# Mutations in a minibinder against a YafQ family toxin

The target is a YafQ family toxin of a type II toxin-antitoxin system.

Target sequence: MLLPEYTPAFARDIKKLQKKRVNLEHLKSVTELILENSPDSMEELRRRHRMHTLKGNWAGAKECHVANAGDWLLIWRTSKTHAYFLRTGTHDDLF

Starting binder sequence: MEVIKMKVKYNGKEVEVKLINNGGNVARLDIDEEVFLVVKKNGIVVYDDEGEKVDVEIPKKVLKAIKKYFKKEKKGAKEDIKAAAELLQ

All structures and binding effects here are model predictions, and experiments might show otherwise.

## Asparagine 22 to glutamine

What does lengthening this binder loop residue do? The variant ranks higher than the starting design and becomes the reference, the design on which further mutations are made and compared. Asn22 rests against target Trp58 and Leu86. Gln22 leaves Leu86, keeps Trp58 and hydrogen-bonds to the target's Asn57 backbone, suggesting that the amide benefits from extra reach. Binder Lys18 also gains a hydrogen bond to Asn57.

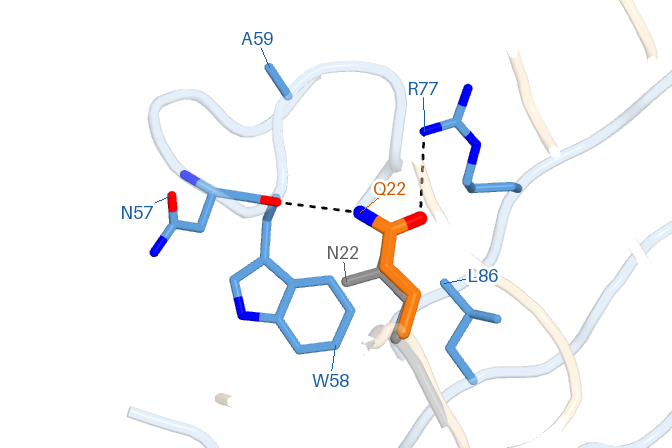
Asparagine 22 (gray) to glutamine (orange), with target Asn57, Trp58, Arg77 and Leu86 in blue. The close-ups each come from a single predicted structure, whose polar contacts are dashed; the description keeps to bonds found in a majority of the models.

## Glutamate 52 to glutamine

Does this binder loop need its negative charge? The predicted effect of removing it is neutral, so the reference stays. Both side chains lie against target Lys80, suggesting that the charge adds little.

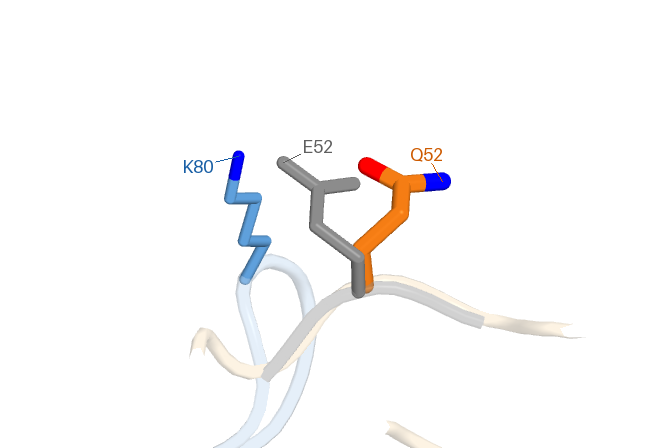
Glutamate 52 to glutamine, with target Lys80.

## Valine 26 to threonine

How does a hydroxyl fare in the binder's third strand? The variant is predicted to bind more weakly and is dropped. Val26 touches target Thr7, Tyr84 and Leu86, while Thr26 loses Thr7. This largely nonpolar patch probably suits a methyl group better than a hydroxyl.

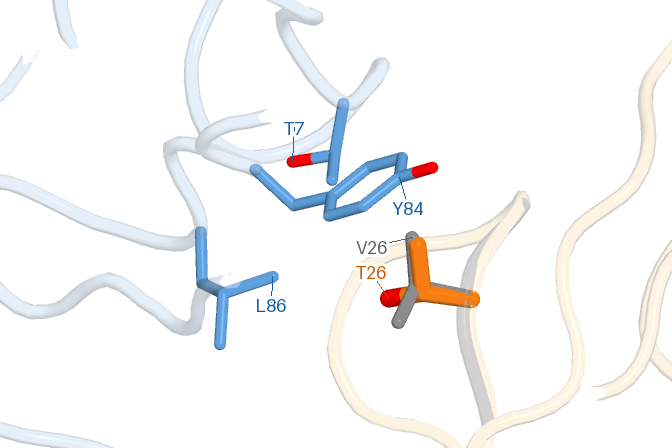
Valine 26 to threonine, with target Thr7, Tyr84 and Leu86.

## Arginine 28 to glutamine and glutamate 34 to lysine

What if the binder's third and fourth strands change together? The pair is predicted to stabilize the complex and is carried forward. Arg28 hydrogen-bonds to the target backbone at Ala59, while Gln28 bonds to both Gly56 and Ala59 and nestles against the latter. Binder residue 34 has no lasting target contact in either form. The added backbone bond may help, but neither mutation is tested alone.

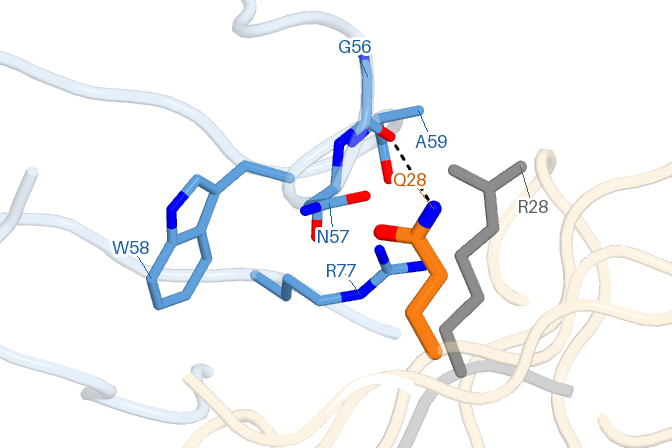
Arginine 28 to glutamine, with target Gly56 through Ala59 and Arg77.

## Asparagine 21 to proline

What does proline do in the binder's second strand? The variant ranks higher and becomes the reference. Neither residue steadily touches the target, so direct contacts do not explain this. Elsewhere, binder Tyr47 gains packing against target Tyr84, and binder Met1 leaves target Asn57. Proline might stiffen the backbone leading into binder Gln22.

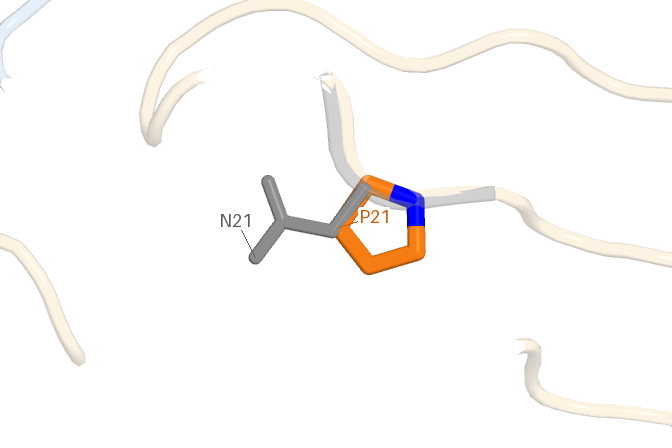
Asparagine 21 to proline, with no target residue near enough to draw.

## Aspartate 80 to tyrosine

How does an aromatic ring fare here in the binder's second helix? The variant is predicted to bind far more weakly, so Asp80 stays. Its salt bridge to target Lys15 gives way to glancing contacts with Ala11 and Lys15. The ring apparently offers little to replace the charge pairing.

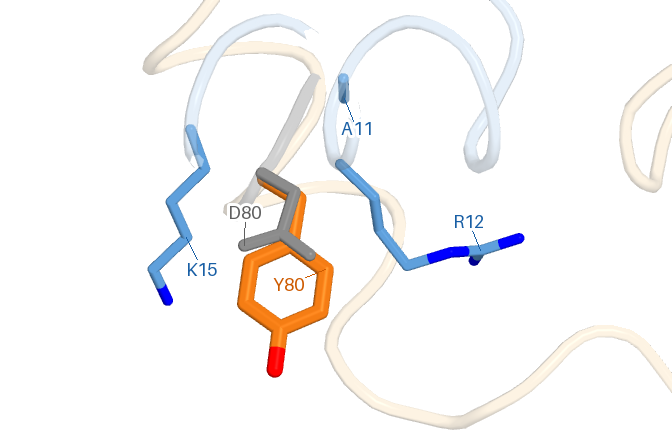
Aspartate 80 to tyrosine, with target Ala11, Arg12 and Lys15.

## Leucine 37 to isoleucine

Does moving a side-chain branch in the binder's fourth strand matter? The variant is predicted to bind more tightly and becomes the reference. Leu37 touches target Arg77 and Tyr84, whereas Ile37 keeps only Arg77. Some other contacts go too, but binder Gln22 gains a hydrogen bond to Arg77, and binder Gln28 gains one to the target's Trp58 backbone. The new shape may let these glutamines settle better.

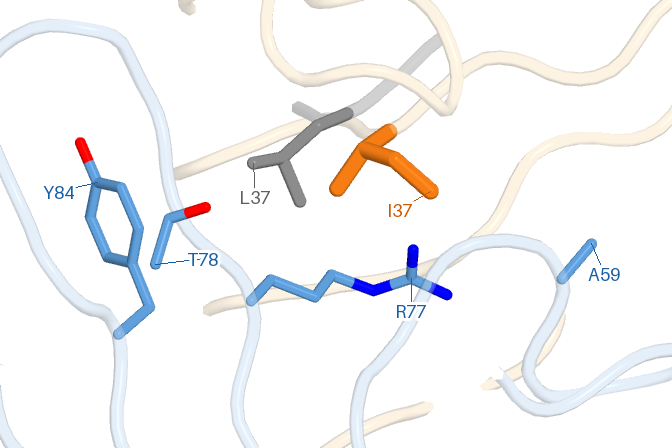
Leucine 37 to isoleucine, with target Ala59, Arg77, Thr78 and Tyr84.

## Glutamate 50 to threonine

What follows from making this binder loop residue shorter and uncharged? The variant ranks about the same and is not kept. Both residues merely graze target Thr78, so little seems to be at stake.

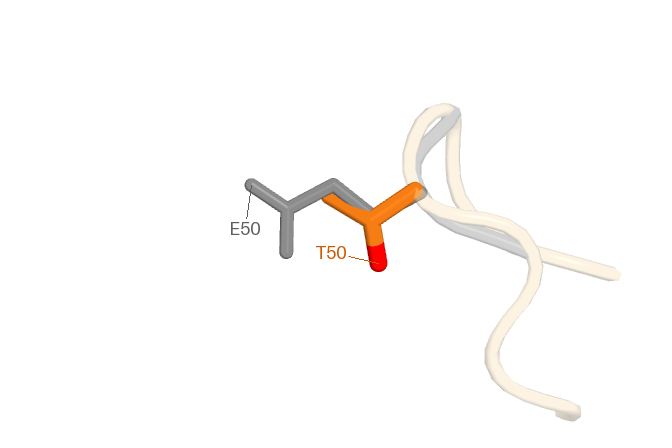
Glutamate 50 to threonine, with no target residue near enough to draw.

## Glutamine 22 to aspartate

What does an acid do beside target Arg77? The variant is far less likely to bind, by the model, and Gln22 stays. Asp22 forms a salt bridge with Arg77 and touches target Trp58 and Leu86, but loses the hydrogen bond to the Asn57 backbone. Binder Gln28 also loses its bond to Trp58. These backbone bonds appear to outweigh the new charge pair.

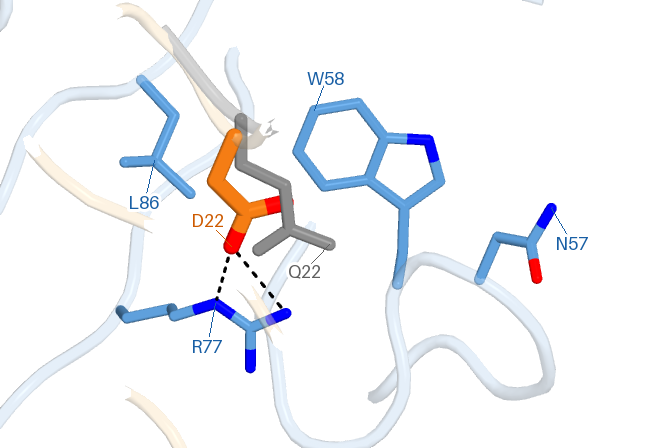
Glutamine 22 to aspartate, with target Asn57, Trp58, Arg77 and Leu86.

## Alanine 84 to glutamine

How does a longer side chain fare here in the binder's second helix? It is predicted to destabilize the complex greatly and is dropped. Ala84 sits against target Ala11 and Ile14. Gln84 keeps these and adds Lys15, but binder Leu88 loses target Lys28. A larger polar group probably crowds a close fit between helices.

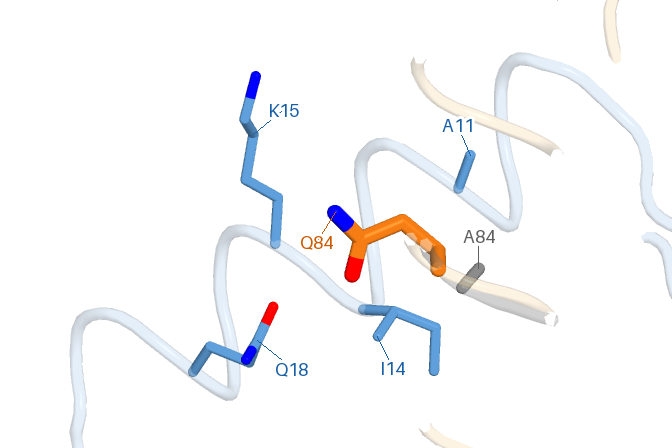
Alanine 84 to glutamine, with target Ala11, Ile14, Lys15 and Gln18.

## Glutamine 22 to tyrosine

What does a ring do beside target Trp58? The variant ranks far lower, leaving the reference unchanged. Tyr22 lies against target Trp58, Arg77 and Leu86 but lacks glutamine's hydrogen bonds to Asn57 and Arg77. The backbone bond between binder Gly23 and target Ala9 also disappears, suggesting that the bulk displaces the binder's loop.

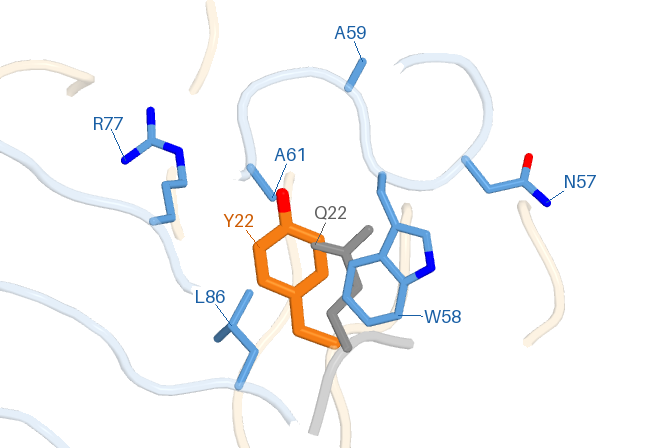
Glutamine 22 to tyrosine, with target Asn57, Trp58, Arg77 and Leu86.

## Lysine 41 to serine

What comes of trimming this binder loop residue? Predicted binding is about unchanged, and Lys41 stays. Lysine touches and hydrogen-bonds to target Tyr84, while serine makes no lasting target contact. Those interactions seem dispensable.

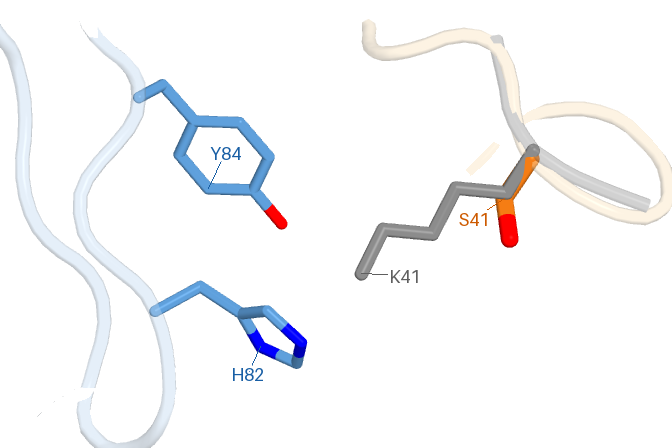
Lysine 41 to serine, with target His82 and Tyr84.

## Aspartate 49 to serine

Does this acid in a binder loop matter? The predicted effect is neutral, and the reference stands. Asp49 only brushes target Ala59 and Gly60. Ser49 does likewise and also skims Arg77, contacts probably too faint to count.

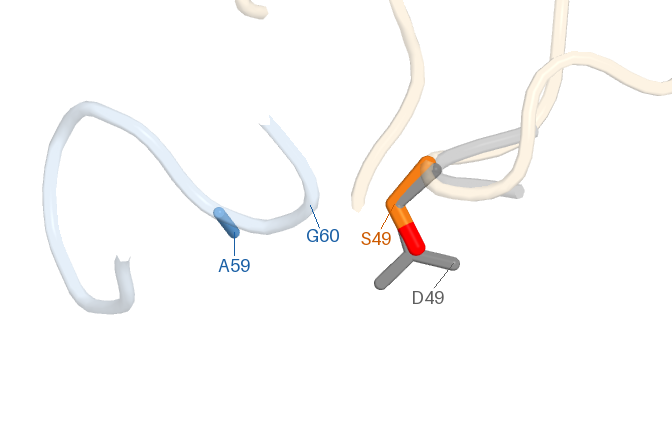
Aspartate 49 to serine, with target Ala59 and Gly60.

## Asparagine 25 to aspartate

What if this binder loop gains a negative charge? The variant ranks about level with the reference and is not kept. Both residues rest on target Thr7 and Pro8, so shape may matter more than charge. A salt bridge appears between binder Glu73 and target Arg12 without evident benefit.

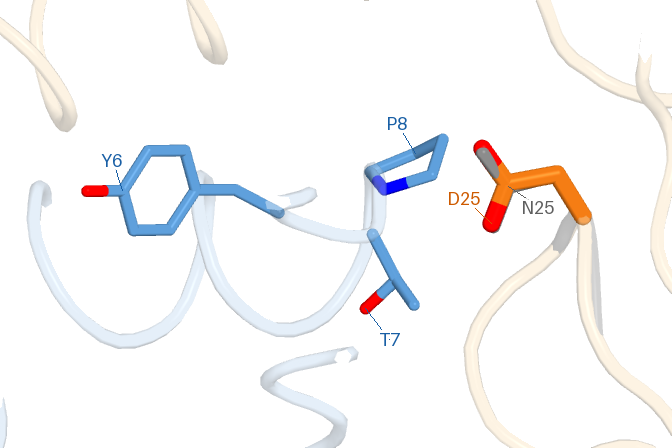
Asparagine 25 to aspartate, with target Tyr6, Thr7 and Pro8.

## Leucine 88 to lysine

How does a charge fare at the end of the binder's second helix? The predicted effect is strongly negative, so Leu88 stays. Leucine fits among target Tyr6, Phe10, Leu27 and Lys28, whereas lysine only skims Pro4 and Tyr6. Binder Ile81 also loses target Tyr6 and Thr7. The mutation probably removes a hydrophobic anchor for the helix.

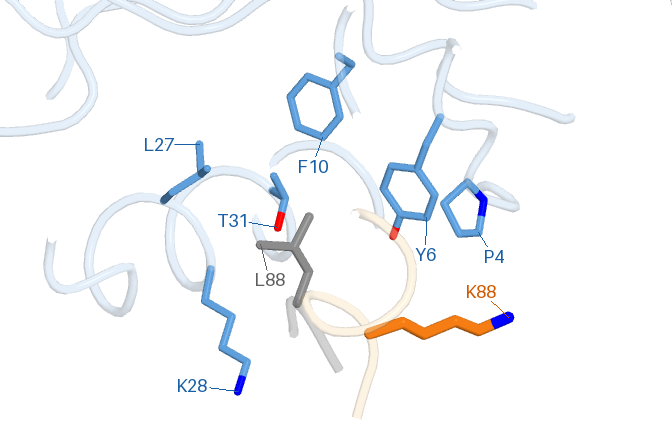
Leucine 88 to lysine, with target Pro4, Tyr6, Phe10, Leu27 and Lys28.

## Isoleucine 20 to glutamate

What does an acid do in the binder's second strand? The variant is predicted to bind much more weakly and is dropped. Both residues touch target Asn57, but binder Gln28 loses its contact with Asn57 and its bonds to the target backbone at Gly56 and Trp58. The charge may unsettle this neighboring network.

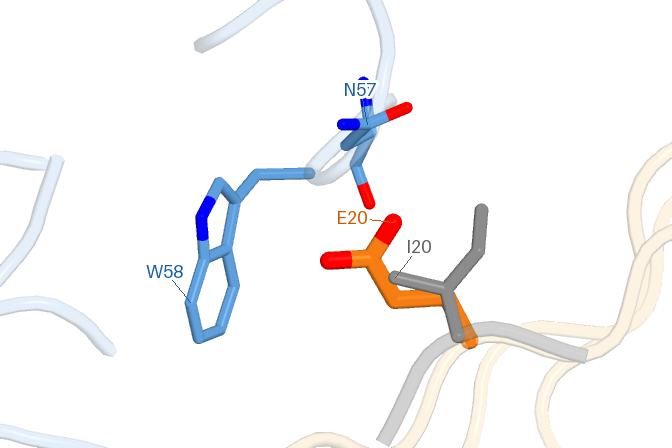
Isoleucine 20 to glutamate, with target Asn57 and Trp58.

## Valine 39 to isoleucine

Does an extra carbon in the binder's fourth strand matter? The variant ranks about the same, so Val39 stays. Both residues lean on target Tyr84, and binder Tyr47 loses its hydrogen bond to that tyrosine at no apparent net cost.

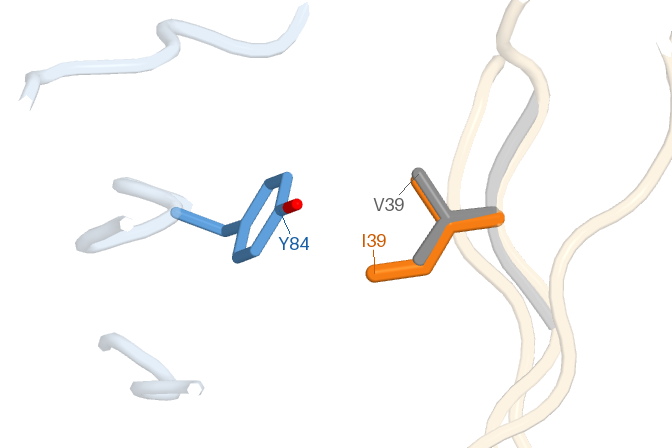
Valine 39 to isoleucine, with target Tyr84.

## The final design and what the target favors

The best design carries asparagine 21 to proline, asparagine 22 to glutamine, arginine 28 to glutamine, glutamate 34 to lysine and leucine 37 to isoleucine. It ranks far higher than the start, and its interface is predicted with confidence.

Final binder sequence: MEVIKMKVKYNGKEVEVKLIPQGGNVAQLDIDEKVFIVVKKNGIVVYDDEGEKVDVEIPKKVLKAIKKYFKKEKKGAKEDIKAAAELLQ

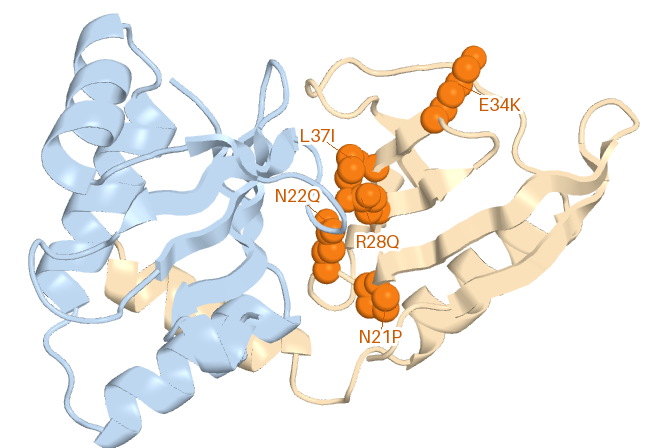
The final complex, with the target pale blue, the binder pale orange and mutated side chains as orange spheres.

Along the target's Gly56 to Ala59 loop and Arg77, the predictions favor amides that reach the backbone. Glutamine is preferred at binder position 22 over asparagine, aspartate or tyrosine. Binder Gln28 fits this pattern, though it is tested only together with Lys34. Nearby, the binder does best with Ile20, Pro21, a nonpolar Val26 and Ile37.

On the binder's second helix, the predictions favor an acid at 80 facing target Lys15, a small side chain at 84 and a hydrophobic one at 88. Binder positions 25, 39, 41, 49, 50 and 52 tolerate the mutations tried. The changes to avoid, by the model, are an acid at 20, a hydroxyl at 26, a ring at 22 or 80, polar bulk at 84 and a positive charge at 88.